An arginine on a strand beside a helix is the most distinctive residue of this site, offering an antibody both a charged side chain and exposed backbone. The target is a MarR family winged helix-turn-helix transcriptional regulator from Actinomycetes, possibly one domain of it. Every structure and outcome described here is computed rather than measured.

Target sequence: MTEYRALTLLSQESSKELRIAVLAQRVGLTSTSTTRLVSRLESKGHARRDVCQDDGRGVYAVIDEPGETLLREIREPFEARVQDLLSNPVKHFPHLDADLVASALTEVSALITP

Starting antibody Fv: VH: QVQLLESGAELARPGASVKLSCKASGYTFTNSSIQWVRQRPGQGLEWIGAIYPGSGRTRYSQKFKGKATLTADTSSSTASMQLSSLASEDSAVYYCARSDGVIAYWGQGTSVTVSS VL: DIQMTQSPSSLSASLGGKVTITCKANQDIYELLAWYQHKPGKGPRLLIYYADELESGISSRFSGSGSGRDYSFSISNLEPEDAATYYCLQDFFRPGTFGGGTKLEIK

Backbone model:
């Protein structure tokens, strides 16, 4: 989930990149934890680390094309599943208040939609 | 389990090229990088470069640019390193290692001997 | 490239003792530092990652600490199998950089 949030934030930038410190603030992690996260994404090919040429010490996370592809592949089935759940919440959650479940799913759907 | 099987020992003449291979198993090859490291006799470990099969990107230490060429074949889960223009200082043990953000699994090493 | 200065280059210690090895970077590496044990004829073995995290299956006699530019690695209750060469590796900047190594002998 945290990897998905990081890729989404990068994909939403017009530049497709963020400084590690900025990404950390937005995902709610320390810079150290964010650097570890980006290192994992880089190993998977979804993102990369680049160094800012101007000062040589700024490190950016940049989403790569395989990361954009992954976001598209996850978003479409997830959105379809949320729509299915919203269309018949009693079927999927027979022991819960249907209005409460529908409200929660709608809020979750809005958080992942660009 | 994760395994990295490196190719066998190489004996080469100065000026020749060799190609070392590293066959990966036990994980999804495109979800990790393959790092290459060498150790010359009596020396410490030296980082050579990395290949990221998921993105197709490579990175090289400045010392090894023009010396080493990294490739990967996803259909066979095999990473390769070609060493060109071999000289005696290229005699070393060469390791491949898998990283998923941490370099944790290493091959057994491939010995390369360059003799005049 | 990042320089890693590892100290000492060699040391001798007695069984049951404790040793400490240091690595210093020439700039911040944000705790992306690992420690490896290397014995002849084998690939390196990861002991500590992220400066202070013990790898699964590694004895708690091994420990790491540090931040910024300064990192330490310790082995307590030394055993004969601890005789090896130990390396730090920074992996925040690419290319990664190994320390020069520390050869540990058990006497």
């Amino acid at each position: 989930m945290t990897e998905y949030r990081a890729l989404t934030l990068l994909s939403q930038e017009s530049s497709k990149e963020l400084r590690i410190a900025v990404l950390a603030q937005r995902v709610g992690l320390t810079s150290t934890s964010t650097t570890r996260l980006v290192s994992r994404l880089e190993s998977k090919g979804h993102a990369r680390r680049d160094v800012c040429q101007d000062d040589g010490r700024g490190v950016y996370a940049v989403i790569d094309e395989p990361g954009e592809t992954l976001l598209r592949e996850i978003r479409e089935p997830f959105e379809a599943r949320v729509q299915d759940l919203l269309s018949n919440p009693v079927k999927h959650f027979p022991h819960l208040d249907a209005d409460l479940v529908a409200s929660a799913l709608t809020e979750v759907s809005a958080l992942i939609t660009p | 389990q994760v395994q990295l099987l490196e190719s066998g020992a190489e004996l080469a003449r100065p000026g020749a090229s060799v190609k070392l291979s590293c066959k990966a198993s036990g994980y999804t090859f495109t979800n990790s990088s393959i790092q290459w490291v060498r150790q010359r006799p009596g020396q410490g470990l030296e980082w050579i470069g990395a290949i990221y099969p998921g993105s197709g990107r490579t990175r090289y230490s400045q010392k090894f640019k023009g010396k080493a060429t990294l490739t990967a074949d996803t259909s066979s889960s095999t990473a390769s390193m070609q060493l060109s223009s071999l000289a005696s200082e290229d005699s070393a043990v060469y390791y491949c290692a898998r990283s998923d953000g941490v370099i944790a699994y290493w091959g057994q090493g491939t010995s390369v001997t360059v003799s005049s | 490239d990042i320089q890693m200065t590892q100290s000492p280059s060699s040391l001798s210690a007695s069984l049951g003792g404790k040793v400490t090895i240091t690595c210093k970077a020439n700039q911040d590496i944000y705790e992306l530092l690992a420690w490896y044990q290397h014995k002849p004829g084998k690939g390196p073995r990861l002991l500590i990652y992220y400066a202070d995290e013990l790898e699964s299956g590694i004895s708690s006699r091994f420990s790491g600490s540090g931040s910024g530019r300064d990192y330490s690695f310790s082995i307590s209750n030394l055993e004969p199998e601890d005789a090896a060469t130990y390396y730090c590796l920074q992996d925040f900047f690419r290319p990664g950089t190994f320390g020069g190594g520390t050869k540990l002998e058990i006497k």

HC and LC mark the binder's heavy and light chains, each numbered sequentially, and unmarked residues belong to the target. Initially, the HC loops gather around Ser43, while the LC meets Thr32, Thr35 and Arg36 on the same helix and Arg49 on the strand.

## Variant 1

Built from the starting design, the HC Ser33Arg and LC Glu31Asp variant is predicted to be the far weaker binder. It has no reliable pose. Arginine may crowd Ser43, which HC Ser33 only grazes, and the shorter aspartate may miss the hydrogen bond from LC Glu31 to Thr32.

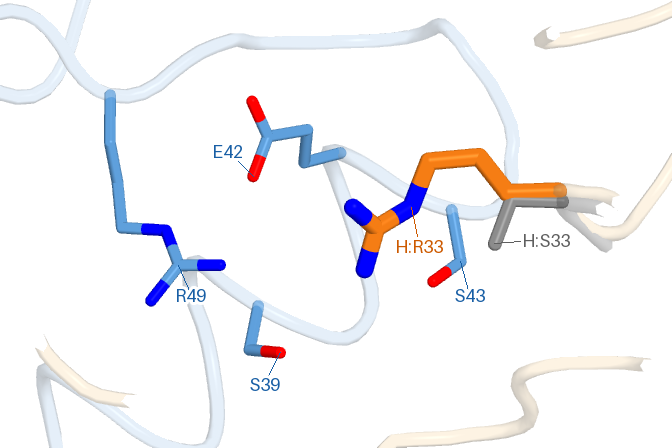
HC Ser33Arg, laid onto the earlier pose near Ser39, Glu42, Ser43 and Arg49, with the old side chain gray, the new one orange and target residues blue. Here and below, any dashes link polar atoms that lie close in one sampled model; some don't hold up in repeat predictions, and the text doesn't count them.

## Variant 2

With HC Tyr52Asn and LC Glu31Ile, predicted affinity falls sharply. The complex cannot be placed with confidence. Asparagine lacks the ring that HC Tyr52 lays against Glu42 and Ser43, and an isoleucine side chain cannot hydrogen-bond to Thr32, so either could be responsible.

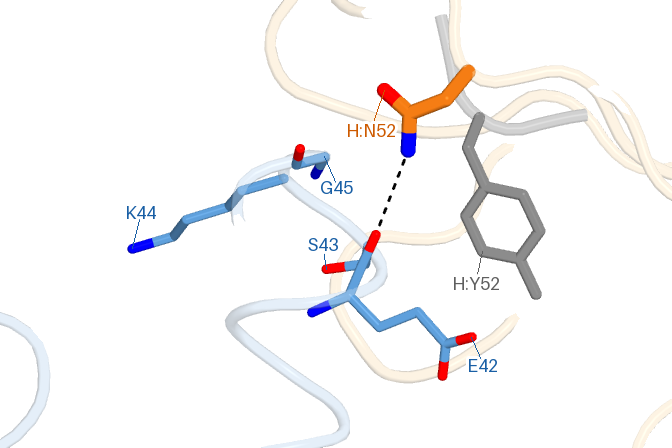
HC Tyr52Asn with Glu42, Ser43, Lys44 and Gly45.

## Variant 3

The binder with LC Leu32Met and LC Phe92Tyr is a stronger predicted hit than the starting design. The flexible methionine keeps leucine's contact with Thr35 and also reaches Arg36. Tyrosine, like phenylalanine, rests on Thr35 and Val59 and bonds through its backbone to Arg49. The wider packing may explain the gain, though neither substitution is isolated. Both enter the current lead.

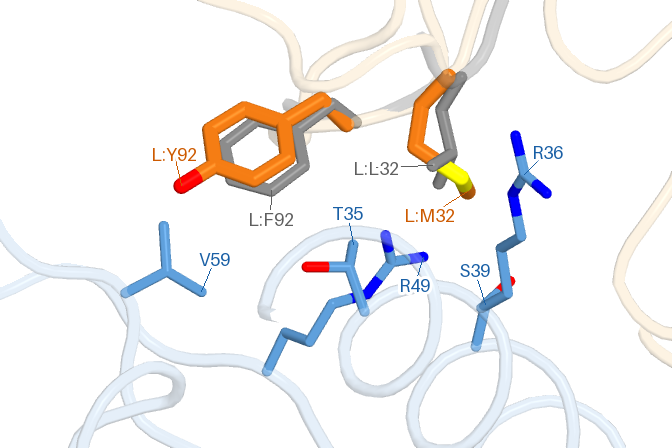
LC Phe92Tyr and LC Leu32Met with Thr35, Arg36, Arg49 and Val59.

## Variant 4

The HC Arg57Asn and LC Met32Ile variant is expected to bind far more weakly than the current lead. No dependable pose emerges. Asparagine cannot keep the salt bridge from HC Arg57 to Asp64, and branched isoleucine may fit Thr35 and Arg36 less well than methionine. The pair does not reveal which matters.

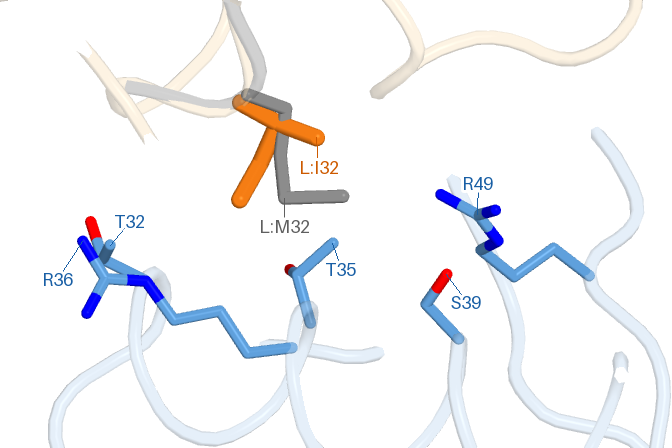
LC Met32Ile with Thr32, Thr35 and Arg36.

## Variant 5

Combining HC Ser99His, HC Asp100Thr, HC Gly101Pro and LC Tyr30Ser sends computed affinity steeply down. The pose becomes uncertain. In the lead, the backbones of HC Ser99 and HC Gly101 bond to Ser43, while HC Asp100 and LC Tyr30 make only glancing contacts. Proline lacks an amide hydrogen and restricts the backbone, making it one plausible cause.

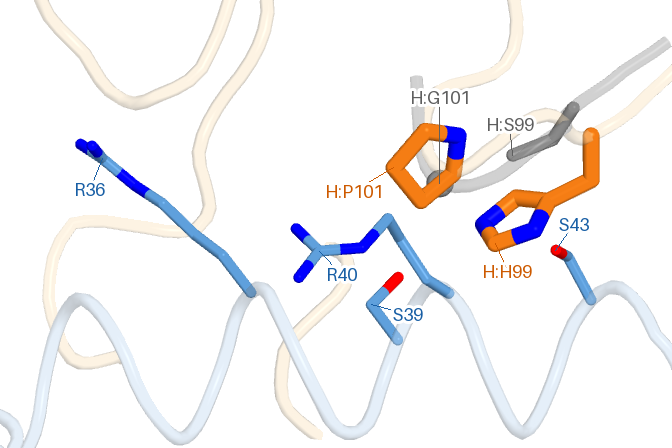
HC Gly101Pro and HC Ser99His with Ser39, Arg40 and Ser43.

## Variant 6

HC Ser33Asp with LC Phe93Gln gives a weaker predicted hit. Neither new residue holds a steady contact, whereas LC Phe93 covers Val51 and Val59. The pose shifts, and HC Ser32 loses its backbone bond to Ser43, HC Tyr52 its contact with Glu42, and HC Ser55 its contact with Gly45.

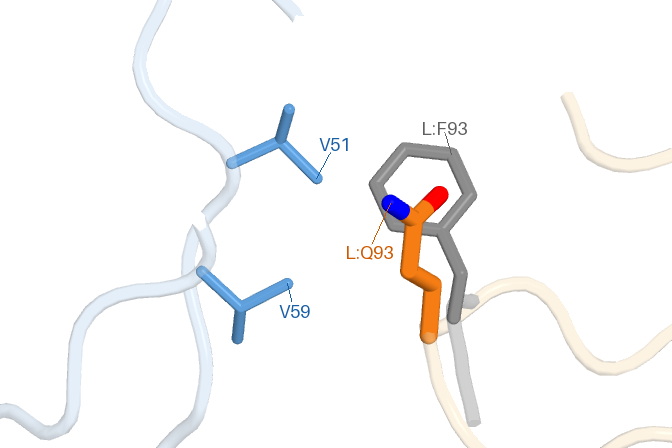
LC Phe93Gln with Val51 and Val59.

## Variant 7

Carrying HC Ser32Asn and LC Tyr30Ala, this variant is modelled as a much weaker binder. It yields no trustworthy pose. HC Ser32 bonds to Ser43 backbone to backbone, an approach that a larger side chain might disturb, and alanine removes a ring that brushes Ser31 and Thr32.

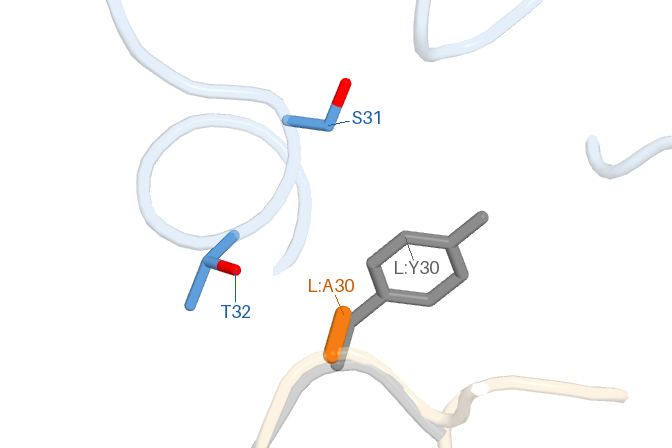
LC Tyr30Ala with Ser31 and Thr32.

## Variant 8

Predicted affinity declines with HC Ser55Asp and HC Arg57Lys. Lysine retains the salt bridge to Asp64, and aspartate lies against Pro66 where serine meets Gly45. The backbone bond to Ser43 passes from HC Ser32 to HC Ser33, but HC Ser99 releases Ser43 and HC Arg59 releases the Arg49 backbone. These indirect losses may account for the decline.

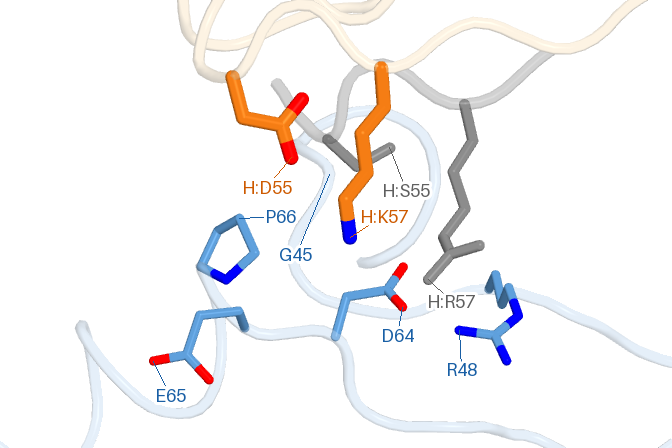
HC Arg57Lys and HC Ser55Asp with Gly45, Arg48, Asp64 and Pro66.

## Variant 9

The binder with HC Tyr52Gly, LC Tyr50Leu, LC Tyr92Trp and LC Phe93Ala is a far weaker predicted hit. Its placement is unresolved. In the lead, these four rings cover Glu42, Arg36, Thr35, Val51 and Val59. Removing three and enlarging the fourth probably disturbs too much packing at once.

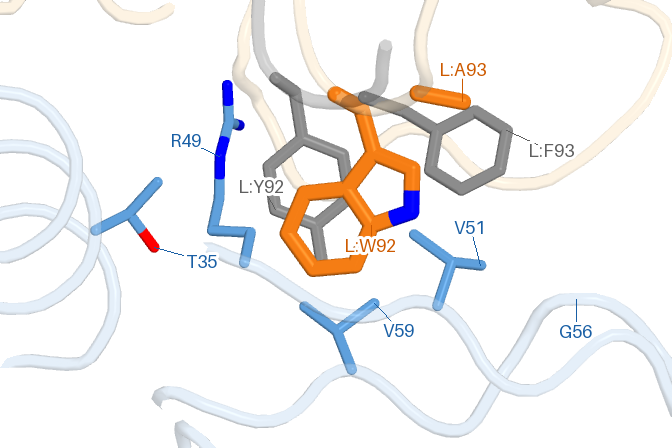
LC Tyr92Trp and LC Phe93Ala with Thr35, Arg49, Val51 and Val59.

## Variant 10

The HC Asp100Arg and LC Asp91Gly variant is predicted to bind much less strongly. Again no credible pose forms. HC Asp100 skims Arg40 and Ser43, and LC Asp91 bonds through its backbone to Arg49. Both substitutions remove a negative charge near a target arginine, which may make the surfaces less complementary.

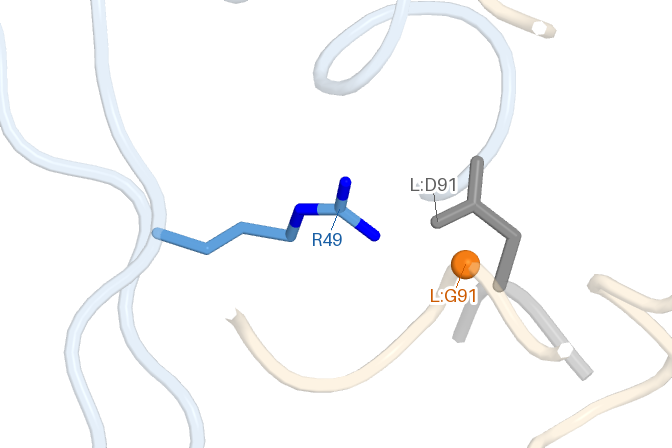
LC Asp91Gly with Arg49.

## Variant 11

With HC Arg59Glu and LC Arg94Glu, modelled affinity is lower. HC Arg59 bonds to the Arg49 backbone and pairs with Asp50, whereas glutamate makes no lasting contact. LC Glu94 exchanges a like-charge neighbor, Arg49, for another, Glu42. A new salt bridge from HC Arg57 to Glu42 apparently fails to compensate.

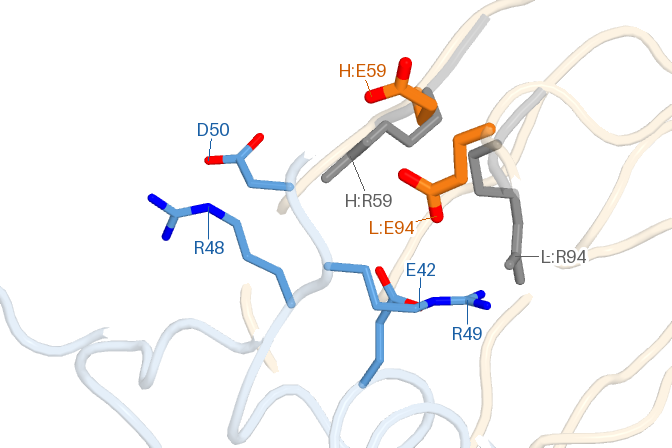
LC Arg94Glu and HC Arg59Glu with Glu42, Arg49 and Asp50.

## Variant 12

HC Asn31Asp, HC Gly54Asn, HC Ala104Gly and LC Phe93Gly together make a stronger predicted hit. HC Asn54 bonds to the Lys44 backbone and lies against Pro66, both of which glycine only skims, and HC Ser33 gains a backbone bond to Ser43. HC Asp31 remains peripheral, and HC Gly104 makes no steady contact. LC Gly93 gives up the packing on Val51 and Val59, so that ring is dispensable here. The new bonds may explain the gain, and all four substitutions are carried forward.

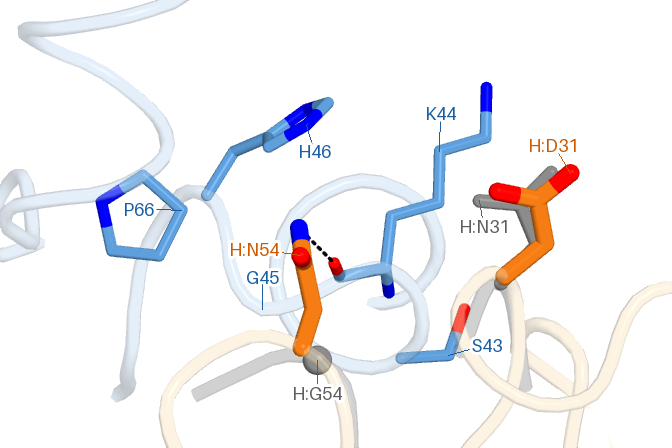
HC Gly54Asn and HC Asn31Asp with Ser43, Lys44, Gly45 and Pro66.

## Variant 13

Built from this lead, the HC Ser32Thr and LC Gly93Met variant is predicted to be far weaker. Its pose is unreliable. As in variant 7, a larger residue replaces HC Ser32, possibly crowding the approach to Ser43. Methionine replaces a glycine that just reaches Val59, with an effect that cannot be separated.

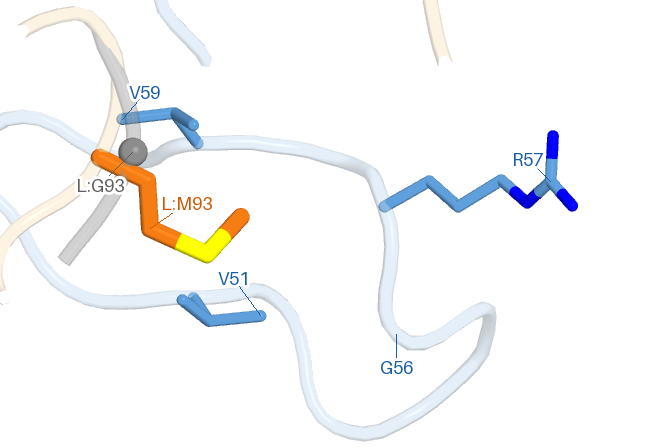
LC Gly93Met, laid onto the earlier pose near Val51, Gly56, Arg57 and Val59.

## Variant 14

Expected affinity drops steeply with HC Ser33Asn and LC Tyr50Phe. Yet asparagine keeps the backbone bond to Ser43 and adds packing, and phenylalanine still covers Arg36. Elsewhere, HC Ser32 loses its bond to Ser43 and LC Glu31 its bond to Thr32, while HC Arg59 gains a salt bridge to Glu42. The contacts hardly explain so large a drop.

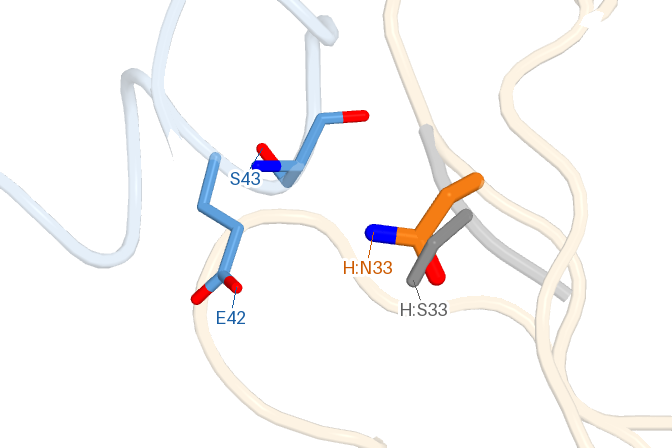
HC Ser33Asn with Glu42 and Ser43.

## Variant 15

The binder with HC Arg57Asp and HC Ser99Asp is a much weaker predicted hit. HC Asp57 turns the salt bridge with Asp64 into a meeting of like charges, and HC Arg59 loses its hold on Arg49 and Asp50. HC Asp99, like serine, only brushes Ser43. Repulsion at Asp64 is a likely contributor.

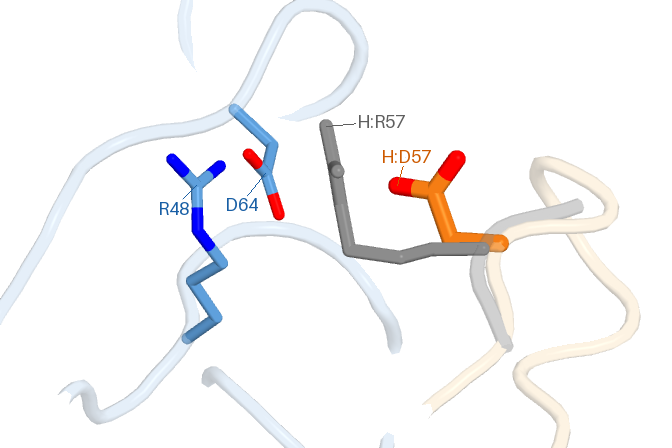
HC Arg57Asp with Arg48 and Asp64.

## Variant 16

The HC Arg57Asn and LC Gly96Pro variant is predicted to bind more strongly than the current lead. Neutral asparagine just reaches Asp64 and Pro66, giving up the salt bridge but also the like-charge approach to Arg48. HC Tyr52 gains contact with Gly45, while HC Ser32 releases Ser43 and HC Asn54 leaves Pro66. Proline, like glycine, has no steady target contact but may stiffen its loop. Because HC Arg57Asn also appears in variant 4, its effect seems to depend on context. Both substitutions are retained.

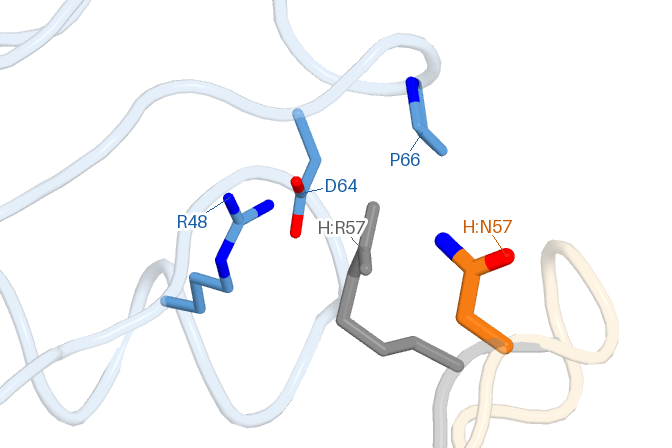
HC Arg57Asn with Arg48, Asp64 and Pro66.

## Variant 17

With LC Tyr50Ala and LC Asp91Tyr, computed affinity is far lower. No convincing pose remains. Alanine removes the ring against Arg36, and tyrosine replaces an aspartate that now holds Arg49 by both a backbone bond and a salt bridge. Either loss could be decisive.

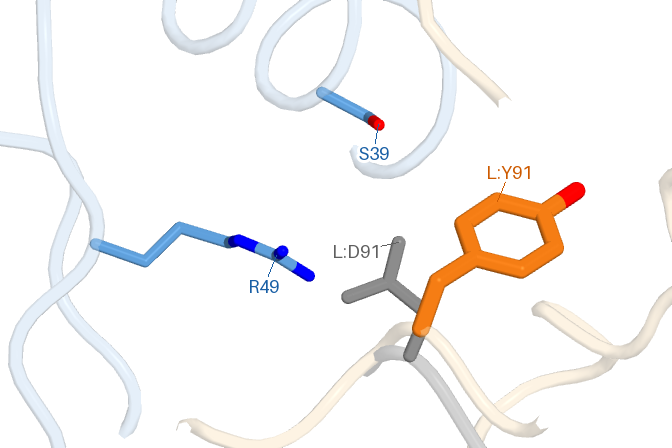
LC Asp91Tyr with Ser39 and Arg49.

## Variant 18

LC Glu31Asp, LC Met32Gly, LC Tyr92Phe and LC Arg94Lys produce a far weaker predicted hit. Phenylalanine preserves tyrosine's contacts, and lysine keeps the salt bridge to Glu42. However, aspartate touches Thr32 without bonding to it, and glycine abandons Thr35 and Arg36. The damage therefore probably lies along the helix.

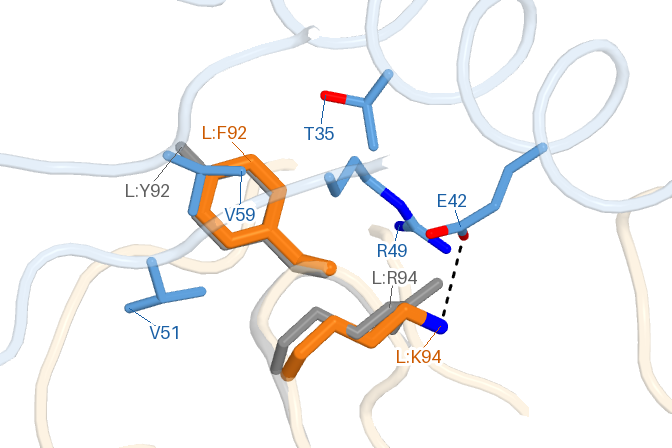
LC Tyr92Phe and LC Arg94Lys with Thr35, Glu42, Arg49 and Val59.

## What the target asks of a binder

Variant 16 is the best design overall, with a confidently modelled interface and far stronger predicted binding than the start. It carries HC Asn31Asp, Gly54Asn, Arg57Asn and Ala104Gly, and LC Leu32Met, Phe92Tyr, Phe93Gly and Gly96Pro.

Final sequence: VH: QVQLLESGAELARPGASVKLSCKASGYTFTDSSIQWVRQRPGQGLEWIGAIYPNSGNTRYSQKFKGKATLTADTSSSTASMQLSSLASEDSAVYYCARSDGVIGYWGQGTSVTVSS VL: DIQMTQSPSSLSASLGGKVTITCKANQDIYEMLAWYQHKPGKGPRLLIYYADELESGISSRFSGSGSGRDYSFSISNLEPEDAATYYCLQDYGRPPTFGGGTKLEIK

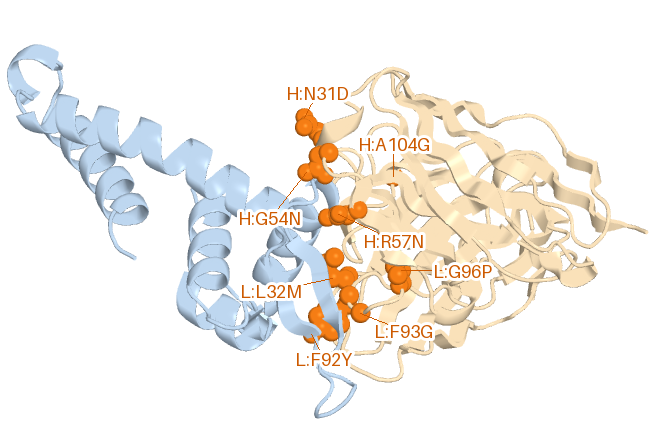
The final complex, with the target pale blue, the binder pale orange and side chains that differ from the start as orange spheres.

Since substitutions always come in groups, preferences at single positions remain inferences. Around Ser43, the predictions favor close backbone bonding from HC Ser33, HC Asp100 and HC Gly101, with a small serine at HC position 32. Nearby, they favor the ring of HC Tyr52 over Glu42 and Gly45, and HC Asn54 bonding to the Lys44 backbone. Earlier in the helix, they favor the reach of LC Glu31 to Thr32, flexible LC Met32 across Thr35 and Arg36, and LC Tyr50 against Arg36.

At the strand, the predictions favor acidic LC Asp91 opposite Arg49, an aromatic residue at LC position 92 over Thr35 and Val59, and positive charges at HC position 59 and LC position 94 for Asp50 and Glu42. The Asp64 salt bridge and the ring at LC position 93 can be spared in suitable company. The predictions argue against crowding Ser43, stripping side chains from the helix face, and placing acids beside Glu42, Asp50 or Asp64.